The target is a DUF1830 domain-containing protein from Chroococcaceae, with the sequence: MDFPDDFQPRQIVYLENNNQRLYAEVIQVVDSRQMCWVRPLILVTFPSDPSVTFEQLPSVTDLRSTADLFWHSTLFRPALDTEVIPFLVGQTATEPSVETNPIDIAQLNQFVRRVWQAYQDAQRVKFES

The starting antibody Fv, numbered sequentially along each chain, is: VH: EVQLVESGGGLIQPGGSLRLSCAASGLEIEYYDMHWVRQAPGKGLEWVSVLWNEGTTHYADSVKGRFTISRNNSKNTLYLQMNSLRAEDTAIYYCARSILFIIDSWGQGTLVTVSS VL: DIQMTQSPSSVSASVGDRVTITCRASQGISIWLAWYQQKPGKAPQLLIYAASVLHSGVPPRFSGSGSGTDFTLTITSLQPEDFASYYCQQYDVLGPYTFGGGTKVEIK

Co-folded model of the target and the binder:
């Protein structure tokens, strides 16, 4: 139930919305505020129709050069390194690590906005009903 | 270096219309959330509108139905079309960019004065 | 809309002083609060986001704290370039963003 007690720096975690997962590395946990500081690694988009897809292959966006996220620790789920390593091996650093790709930033922004809105909508339902 | 340069401000009578422009350099506005924020003379900041990077918009209630935010990606320019202007719309209008919802870059502003 | 009440509206201070500015939200906004500095005749500039995280290039004499409804900006040793207006801004609700009324820090 309480995710902040389980998370440690360098642990891999994810946020999920629909058929997408944002995998990130924990940089710091702020227990008193139920927040954690994470560094995005990859955004994985799984095929939405399982009947036509095999493991060809979730779409992967490398987010390591984008921006850190400070977010509610309760919304993250723990991930095994083995969930992420296959995607990272296929995404060897082909770009300069210091330059940010604006398309990748846009994808991060859009995903986090969707998670944010879903979280806010859930809070409103709790207080309105 | 990110630069946002607003233009198109001026003196207009109540009920008039005016179109503000914000020319961007050092960033491609297509990929960012873009905002207009205003500041009446001697007063605080008031958020006006956002154009989310995927193309949807949101407006402050005080301007909804009168103002329209838009962009031209090939010109790398953000716009604010202001119709049915009122005296209370008098302000410096700033163009701004946000990343992860945090406004981190501002233009220098352009003054709009609405008076009879 | 979330109302942001900022105090004081102005403060007179000397170089080297410690200045504290408070900001209160009309409802809980977690840590989703930013602070901006605006020098006379200039555009605002981001100082702090997520209540306590310094924006790149911001001197460590600036600090932010708080969560929920009550937030504080502290300048621990005021410098001549710090005489400006300061605004808090919530971004918990992503439309409309709302700003505090501002605090003007003036030379005593």
């Amino acid at each position: 139930m309480d995710f902040p007690d389980d998370f440690q720096p360098r642990q891999i975690v994810y946020l999920e919305n629909n058929n997408q997962r944002l995998y990130a590395e924990v940089i710091q946990v702020v227990d008193s505020r139920q927040m954690c500081w994470v560094r995005p690694l990859i955004l994985v988009t799984f095929p939405s129709d399982p009947s036509v897809t095999f493991e060809q292959l979730p779409s992967v966006t490398d987010l390591r050069s984008t921006a850190d996220l400070f977010w509610h620790s309760t919304l993250f789920r723990p991930a095994l390194d083995t969930e992420v390593i296959p995607f990272l091996v296929g995404q060897t650093a082909t770009e300069p690590s210091v330059e940010t790709n604006p398309i990748d930033i846009a994808q991060l922004n859009q995903f986090v906005r969707r998670v944010w809105q879903a979280y806010q909508d859930a809070q409103r339902v709790k207080f309105e009903s | 270096e990110v630069q946002l340069v607003e233009s198109g401000g001026g003196l207009i009578q109540p009920g008039g219309s005016l179109r503000l422009s914000c020319a961007a350099s050092g960033l491609e506005i297509e990929y960012y959330d873009m905002h207009w924020v205003r500041q009446a003379p001697g007063k605080g900041l008031e958020w006006v509108s956002v154009l989310w990077n995927e193309g949807t918009t949101h407006y402050a209630d005080s301007v909804k139905g009168r103002f329209t935010i838009s962009r031209n990606n090939s010109k790398n320019t953000l716009y604010l079309q202001m119709n049915s202007l009122r005296a209370e719309d008098t302000a410096i209008y700033y163009c701004a960019r946000s990343i992860l919802f945090i406004i981190d870059s501002w233009g220098q502003g352009t003054l709009v004065t609405v008076s009879s | 809309d979330i109302q942001m009440t900022q105090s004081p509206s102005s403060v007179s201070a000397s170089v080297g002083d410690r200045v504290t500015i408070t900001c209160r939200a009309s409802q809980g906004i977690s840590i989703w609060l930013a602070w901006y500095q605006q020098k006379p005749g200039k555009a605002p500039q981001l100082l702090i986001y997520a209540a306590s995280v310094l924006h790149s290039g911001v001197p460590p004499r600036f600090s932010g704290s708080g969560s929920g409804t009550d937030f504080t900006l502290t300048i621990t040793s005021l410098q001549p370039e710090d005489f400006a207006s300061y605004y808090c801004q919530q971004y918990d609700v992503l439309g409309p963003y709302t700003f505090g009324g501002g605090t003007k820090v003036e030379i005593k």

All structures and binding outcomes here come from computed predictions, not from measurements.

The first mutant, VL Val93Pro in CDR-L3, scores far above the starting design. Valine makes no lasting contact with the target, whereas proline rests against Arg113 and Trp116 on a target helix. Its ring restricts the backbone and may hold the loop in a shape that suits this surface. Other contacts shift too: VH Asn53 gains a hydrogen bond to the backbone of target Ala106, while VH Phe101 leaves target Trp116. The change is carried forward.

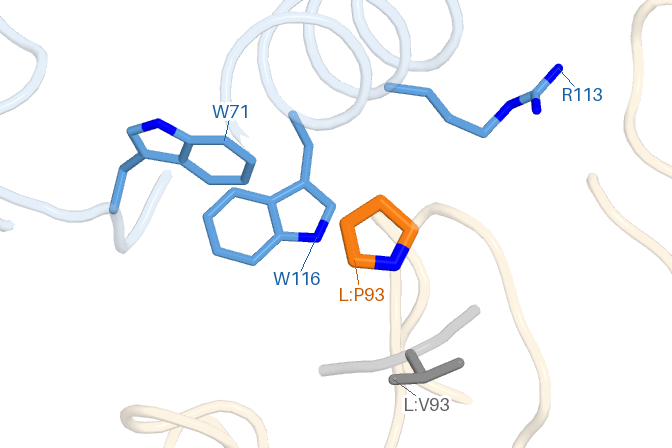
VL Val93Pro beside target Trp71, Arg113 and Trp116, with the old binder laid onto the new pose, the old side chain gray, the new one orange and target residues blue. The close-ups each come from a single predicted structure, whose polar contacts are dashed; only those that persist from model to model count as bonds in the text.

With VH Leu100Val in CDR-H3, predicted binding is much weaker than for the best design so far. Leucine lies against target Leu69, Leu108 and Asn109. Valine keeps the backbone hydrogen bond to Asn109 but loses the side-chain packing, probably because it is a carbon shorter and cannot reach this largely nonpolar patch.

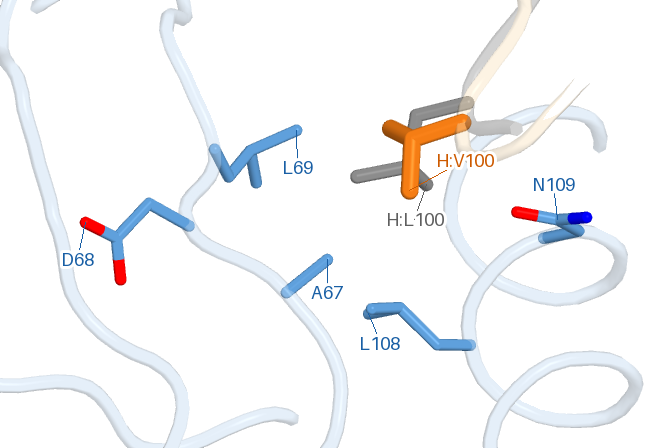
VH Leu100Val with target Leu69, Leu108 and Asn109.

VH Leu100Lys also scores far below the best design so far. The mutant cannot be placed reliably on the target, so its contacts are unknown. A plausible reason is that lysine brings a charge to a site lined by target leucines, where shedding water would be costly.

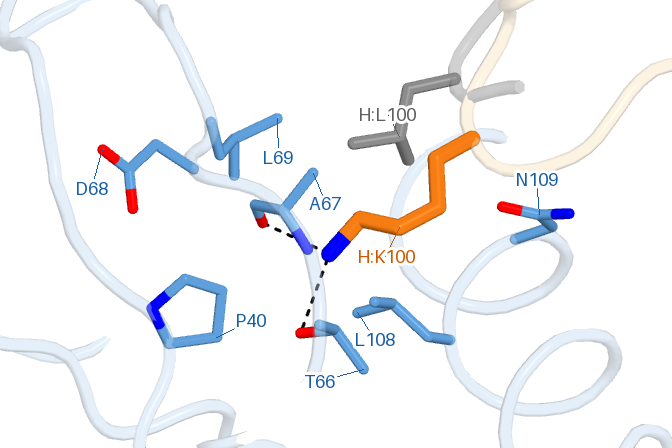
VH Leu100Lys among target Asp68, Leu69, Leu108 and Asn109.

In CDR-L3, VL Leu94Asn leaves predicted binding about the same. Leucine touches target Trp116 and Gln117; asparagine stays against Trp116 and forms hydrogen bonds to target Arg113 and Gln117. These polar gains may simply offset what is lost, including the bond from VH Asn53 to the target backbone. Leucine is retained.

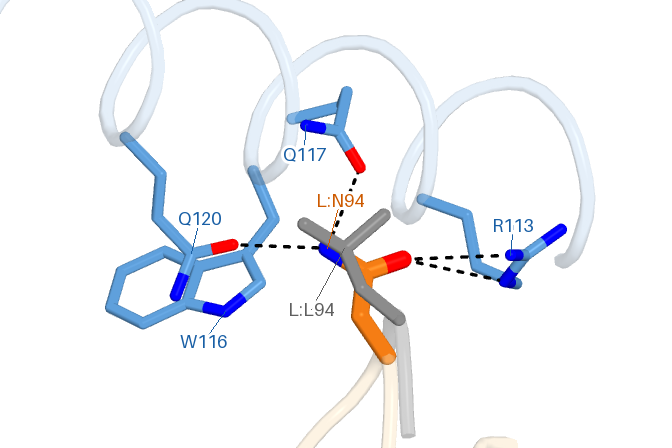
VL Leu94Asn with target Arg113, Trp116, Gln117 and Gln120.

The CDR-H2 change VH Asn53Phe makes predicted binding much weaker. Asparagine hydrogen-bonds to target Gln110 and to the backbone of target Ala106, and a phenyl ring can do neither. That loss may contribute, but the mutant has no dependable modelled pose from which to judge.

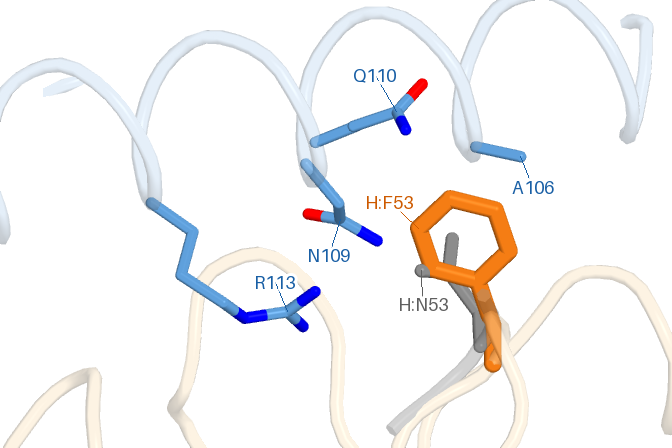
VH Asn53Phe near target Ala106, Asn109, Gln110 and Arg113.

VL Leu94Ala scores below the best design so far. Where leucine leans on target Trp116 and Gln117, alanine only grazes target Trp116 and Gln120. Together with the tolerated asparagine, this suggests that the position needs enough side chain to reach the helix, whether polar or nonpolar.

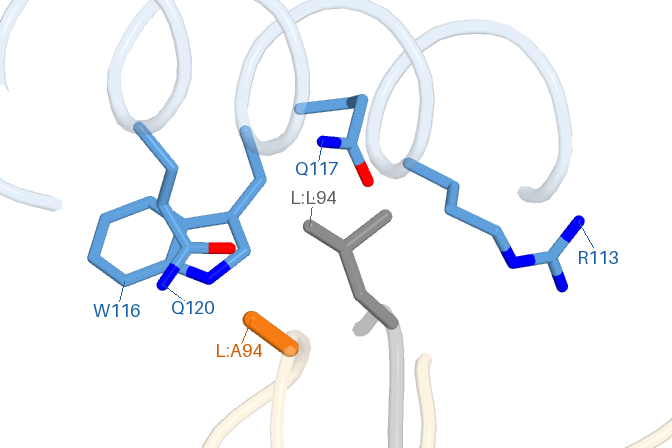
VL Leu94Ala with target Arg113, Trp116, Gln117 and Gln120.

Predicted binding is essentially unchanged by VH Glu28Asp in CDR-H1. Glutamate only brushes target Pro102, and the shorter aspartate keeps the charge but has no persistent contact. So peripheral a contact appears to matter little, and the change is not kept.

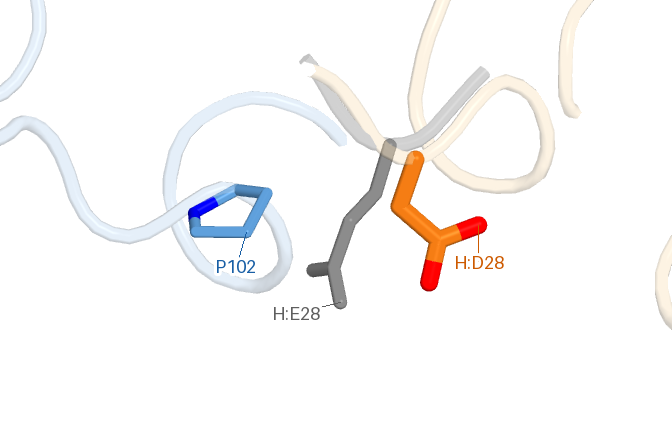
VH Glu28Asp and target Pro102.

Elsewhere in CDR-H1, VH Asp33Glu falls far below the best design so far. Aspartate forms a hydrogen bond to target Asn109, while no trustworthy pose emerges for glutamate. Because the charge is conserved, the likely difficulty is geometric: an extra methylene may carry the carboxylate past its partner or crowd the interface.

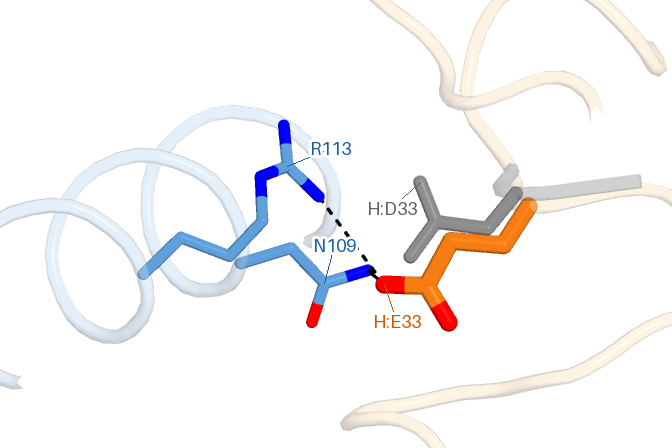
VH Asp33Glu beside target Asn109 and Arg113.

The mutant VH Leu100Phe has weaker predicted binding. Phenylalanine preserves the packing with target Leu108 and Asn109 and the backbone hydrogen bond, but meets target Ala67 in place of Leu69. A large nonpolar residue thus costs less here than valine or lysine, although the flat ring seems to fit less well than branched leucine.

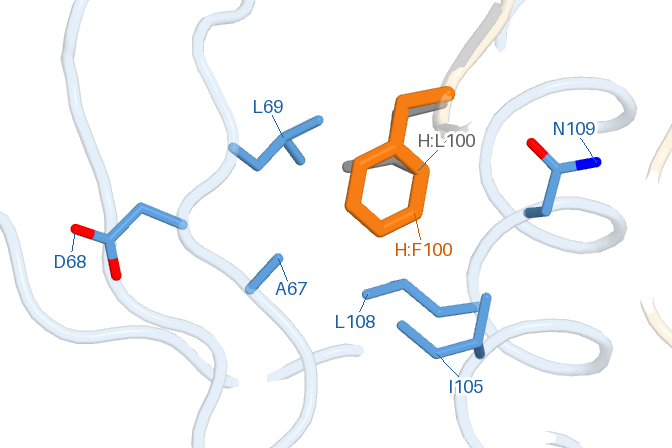
VH Leu100Phe among target Ala67, Leu69, Leu108 and Asn109.

Made together, VH Asn53Trp and VL Asp92Met score below the best design so far. Tryptophan lies against target Ala106 and Gln110 without the hydrogen bonds that asparagine makes there, and VH Asp33 loses its bond to target Asn109. In CDR-L3, methionine skims target Trp116 much as aspartate does. The lost hydrogen bonds offer an explanation consistent with VH Asn53Phe, but the effects of the two changes cannot be separated.

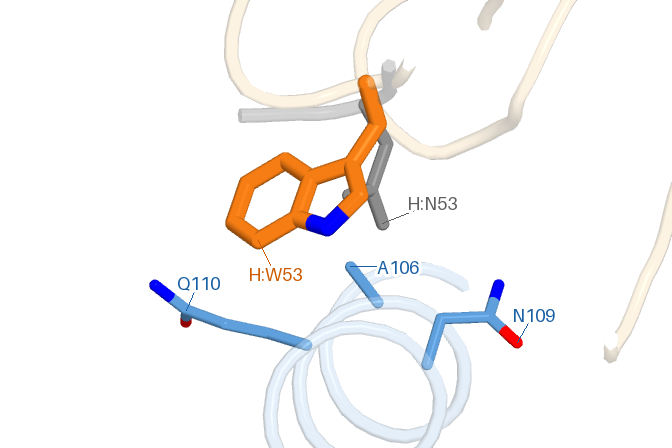
VH Asn53Trp near target Ala106, Asn109 and Gln110.

Predicted binding becomes much weaker with VL Pro93Phe. The contacts of proline with target Arg113 and Trp116 disappear, and phenylalanine, like the original valine, finds no stable partner. Hydrophobicity alone is therefore unlikely to be enough here; the compact ring or constrained backbone of proline is the more probable requirement.

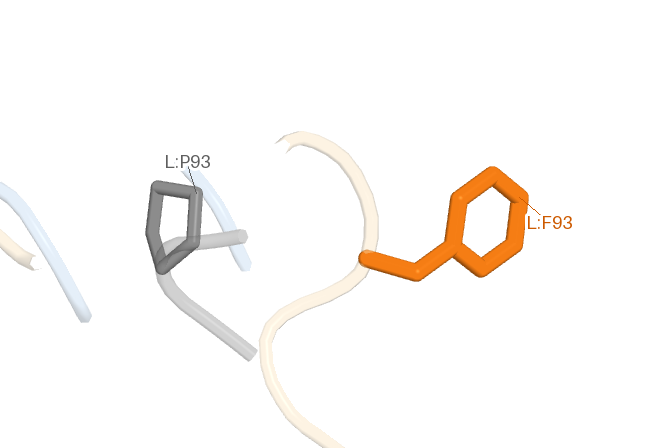
VL Pro93Phe with the old binder laid onto the new pose and no target residue near enough to draw.

VH Trp52Phe, in CDR-H2, scores above the best design so far and is carried forward. Both aromatic rings sit against target Arg113, and the mutant adds a hydrogen bond between that arginine and the backbone of VL Pro93. The smaller ring may give the arginine room to settle between the two chains while still supporting its long side chain.

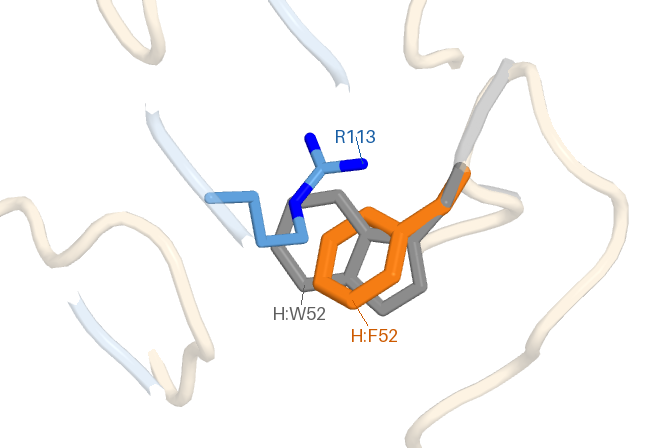
VH Trp52Phe beside target Arg113.

Combining VH Thr56Gly in CDR-H2 with VL Ser30Gly in CDR-L1 gives stronger predicted binding, and both changes are kept. VH position 56 has no steady contact before or after, and VL position 30 only shifts its light touch from target Met35 and His72 to Asp31 and Met35. Nearby, however, VL Ile31 regains contact with target Phe70, and VL Trp32 forms a hydrogen bond to the backbone of that residue. Glycine may let CDR-L1 settle against the target strand, but neither change is tested alone, so neither can take the credit.

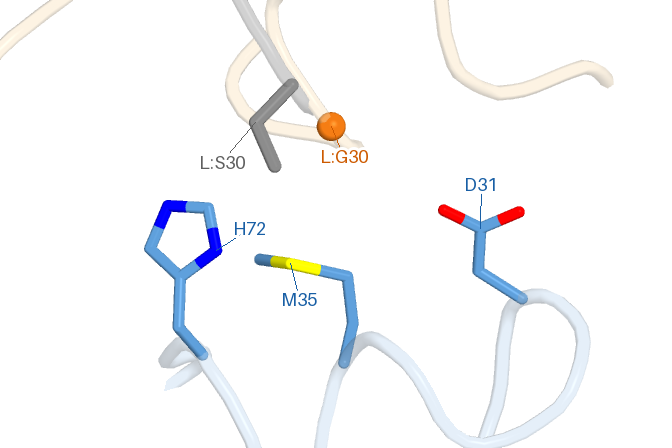
VL Ser30Gly with target Asp31, Met35 and His72.

In CDR-H3, VH Phe101Tyr scores below this new best design. Tyrosine keeps the ring contacts with target Asn109 and Val112 and adds hydrogen bonds to the target backbone at Asn109 and Arg113. However, neighbouring VH Leu100 loses its own backbone bond to Asn109. Accommodating the hydroxyl may displace the loop, at a cost that the new bonds do not repay.

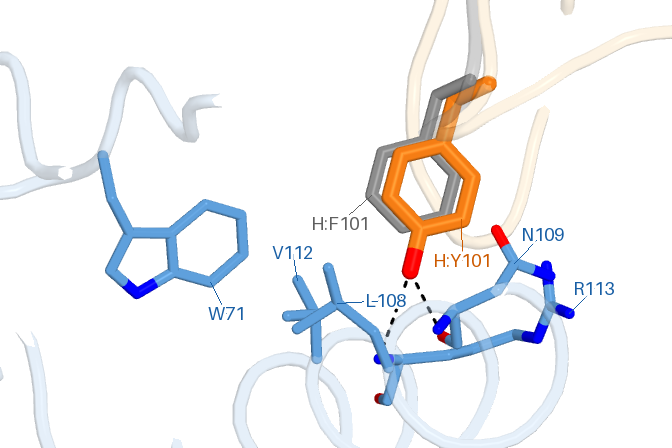
VH Phe101Tyr among target Trp71, Asn109, Val112 and Arg113.

VL Ile31Tyr, in CDR-L1, weakens predicted binding. Isoleucine contacts the nonpolar side chains of target Met35 and Phe70, whereas tyrosine keeps Met35 but exchanges Phe70 for target Asp31. Adjacent VL Trp32 also loses contact with Met35. The longer, more polar side chain appears to be a poorer match for this hydrophobic patch, and isoleucine stays.

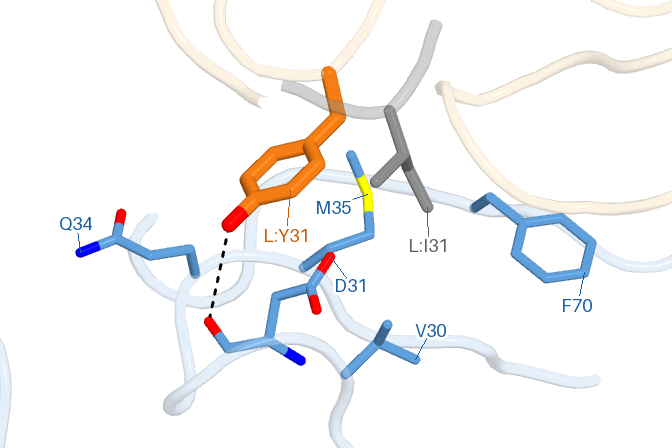
VL Ile31Tyr near target Asp31, Met35 and Phe70.

The best design overall carries VH Trp52Phe, VH Thr56Gly, VL Ser30Gly and VL Val93Pro. Its interface is modelled with confidence, and its predicted binding is much stronger than that of the starting design.

Its sequence is: VH: EVQLVESGGGLIQPGGSLRLSCAASGLEIEYYDMHWVRQAPGKGLEWVSVLFNEGGTHYADSVKGRFTISRNNSKNTLYLQMNSLRAEDTAIYYCARSILFIIDSWGQGTLVTVSS VL: DIQMTQSPSSVSASVGDRVTITCRASQGIGIWLAWYQQKPGKAPQLLIYAASVLHSGVPPRFSGSGSGTDFTLTITSLQPEDFASYYCQQYDPLGPYTFGGGTKVEIK

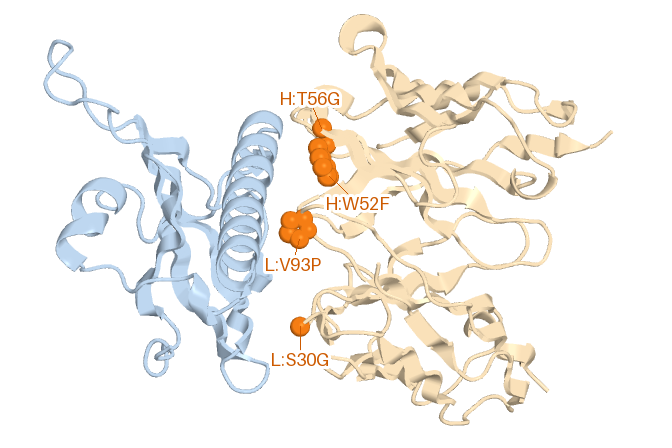
The whole final complex, with the target pale blue, the binder pale orange and side chains that differ from the start as orange spheres.

The predictions favor a binder that follows the target helix from Pro102 to Gln117 while covering the strand residues Met35, Phe70 and Trp71. Along the helix, VH Tyr31 and Tyr32 cover the Pro102 end, and CDR-H3 does best with nonpolar side chains of a particular shape, leucine at VH 100 and phenylalanine at VH 101. Short polar residues, VH Asp33 and Asn53, supply hydrogen bonds to target Asn109 and the Ala106 backbone. Target Arg113 is met by the carboxylates of VH Asp33 and Glu54 and by a ring at VH 52, preferably phenylalanine. Around target Trp116, the preference is for proline at VL 93 and a side chain with the reach of leucine or asparagine at VL 94. VL Ile31 and Trp32 cover the strands, and glycines at VL 30 and VH 56 are favored as a pair.

The same predictions argue against a shorter, charged or aromatic residue at VH 100, a longer acid at VH 33, aromatics at VH 53 or VL 93, alanine at VL 94, and tyrosine at VH 101 or VL 31. On this target, side-chain length and shape appear to count for more than added bulk or additional hydrogen bonds.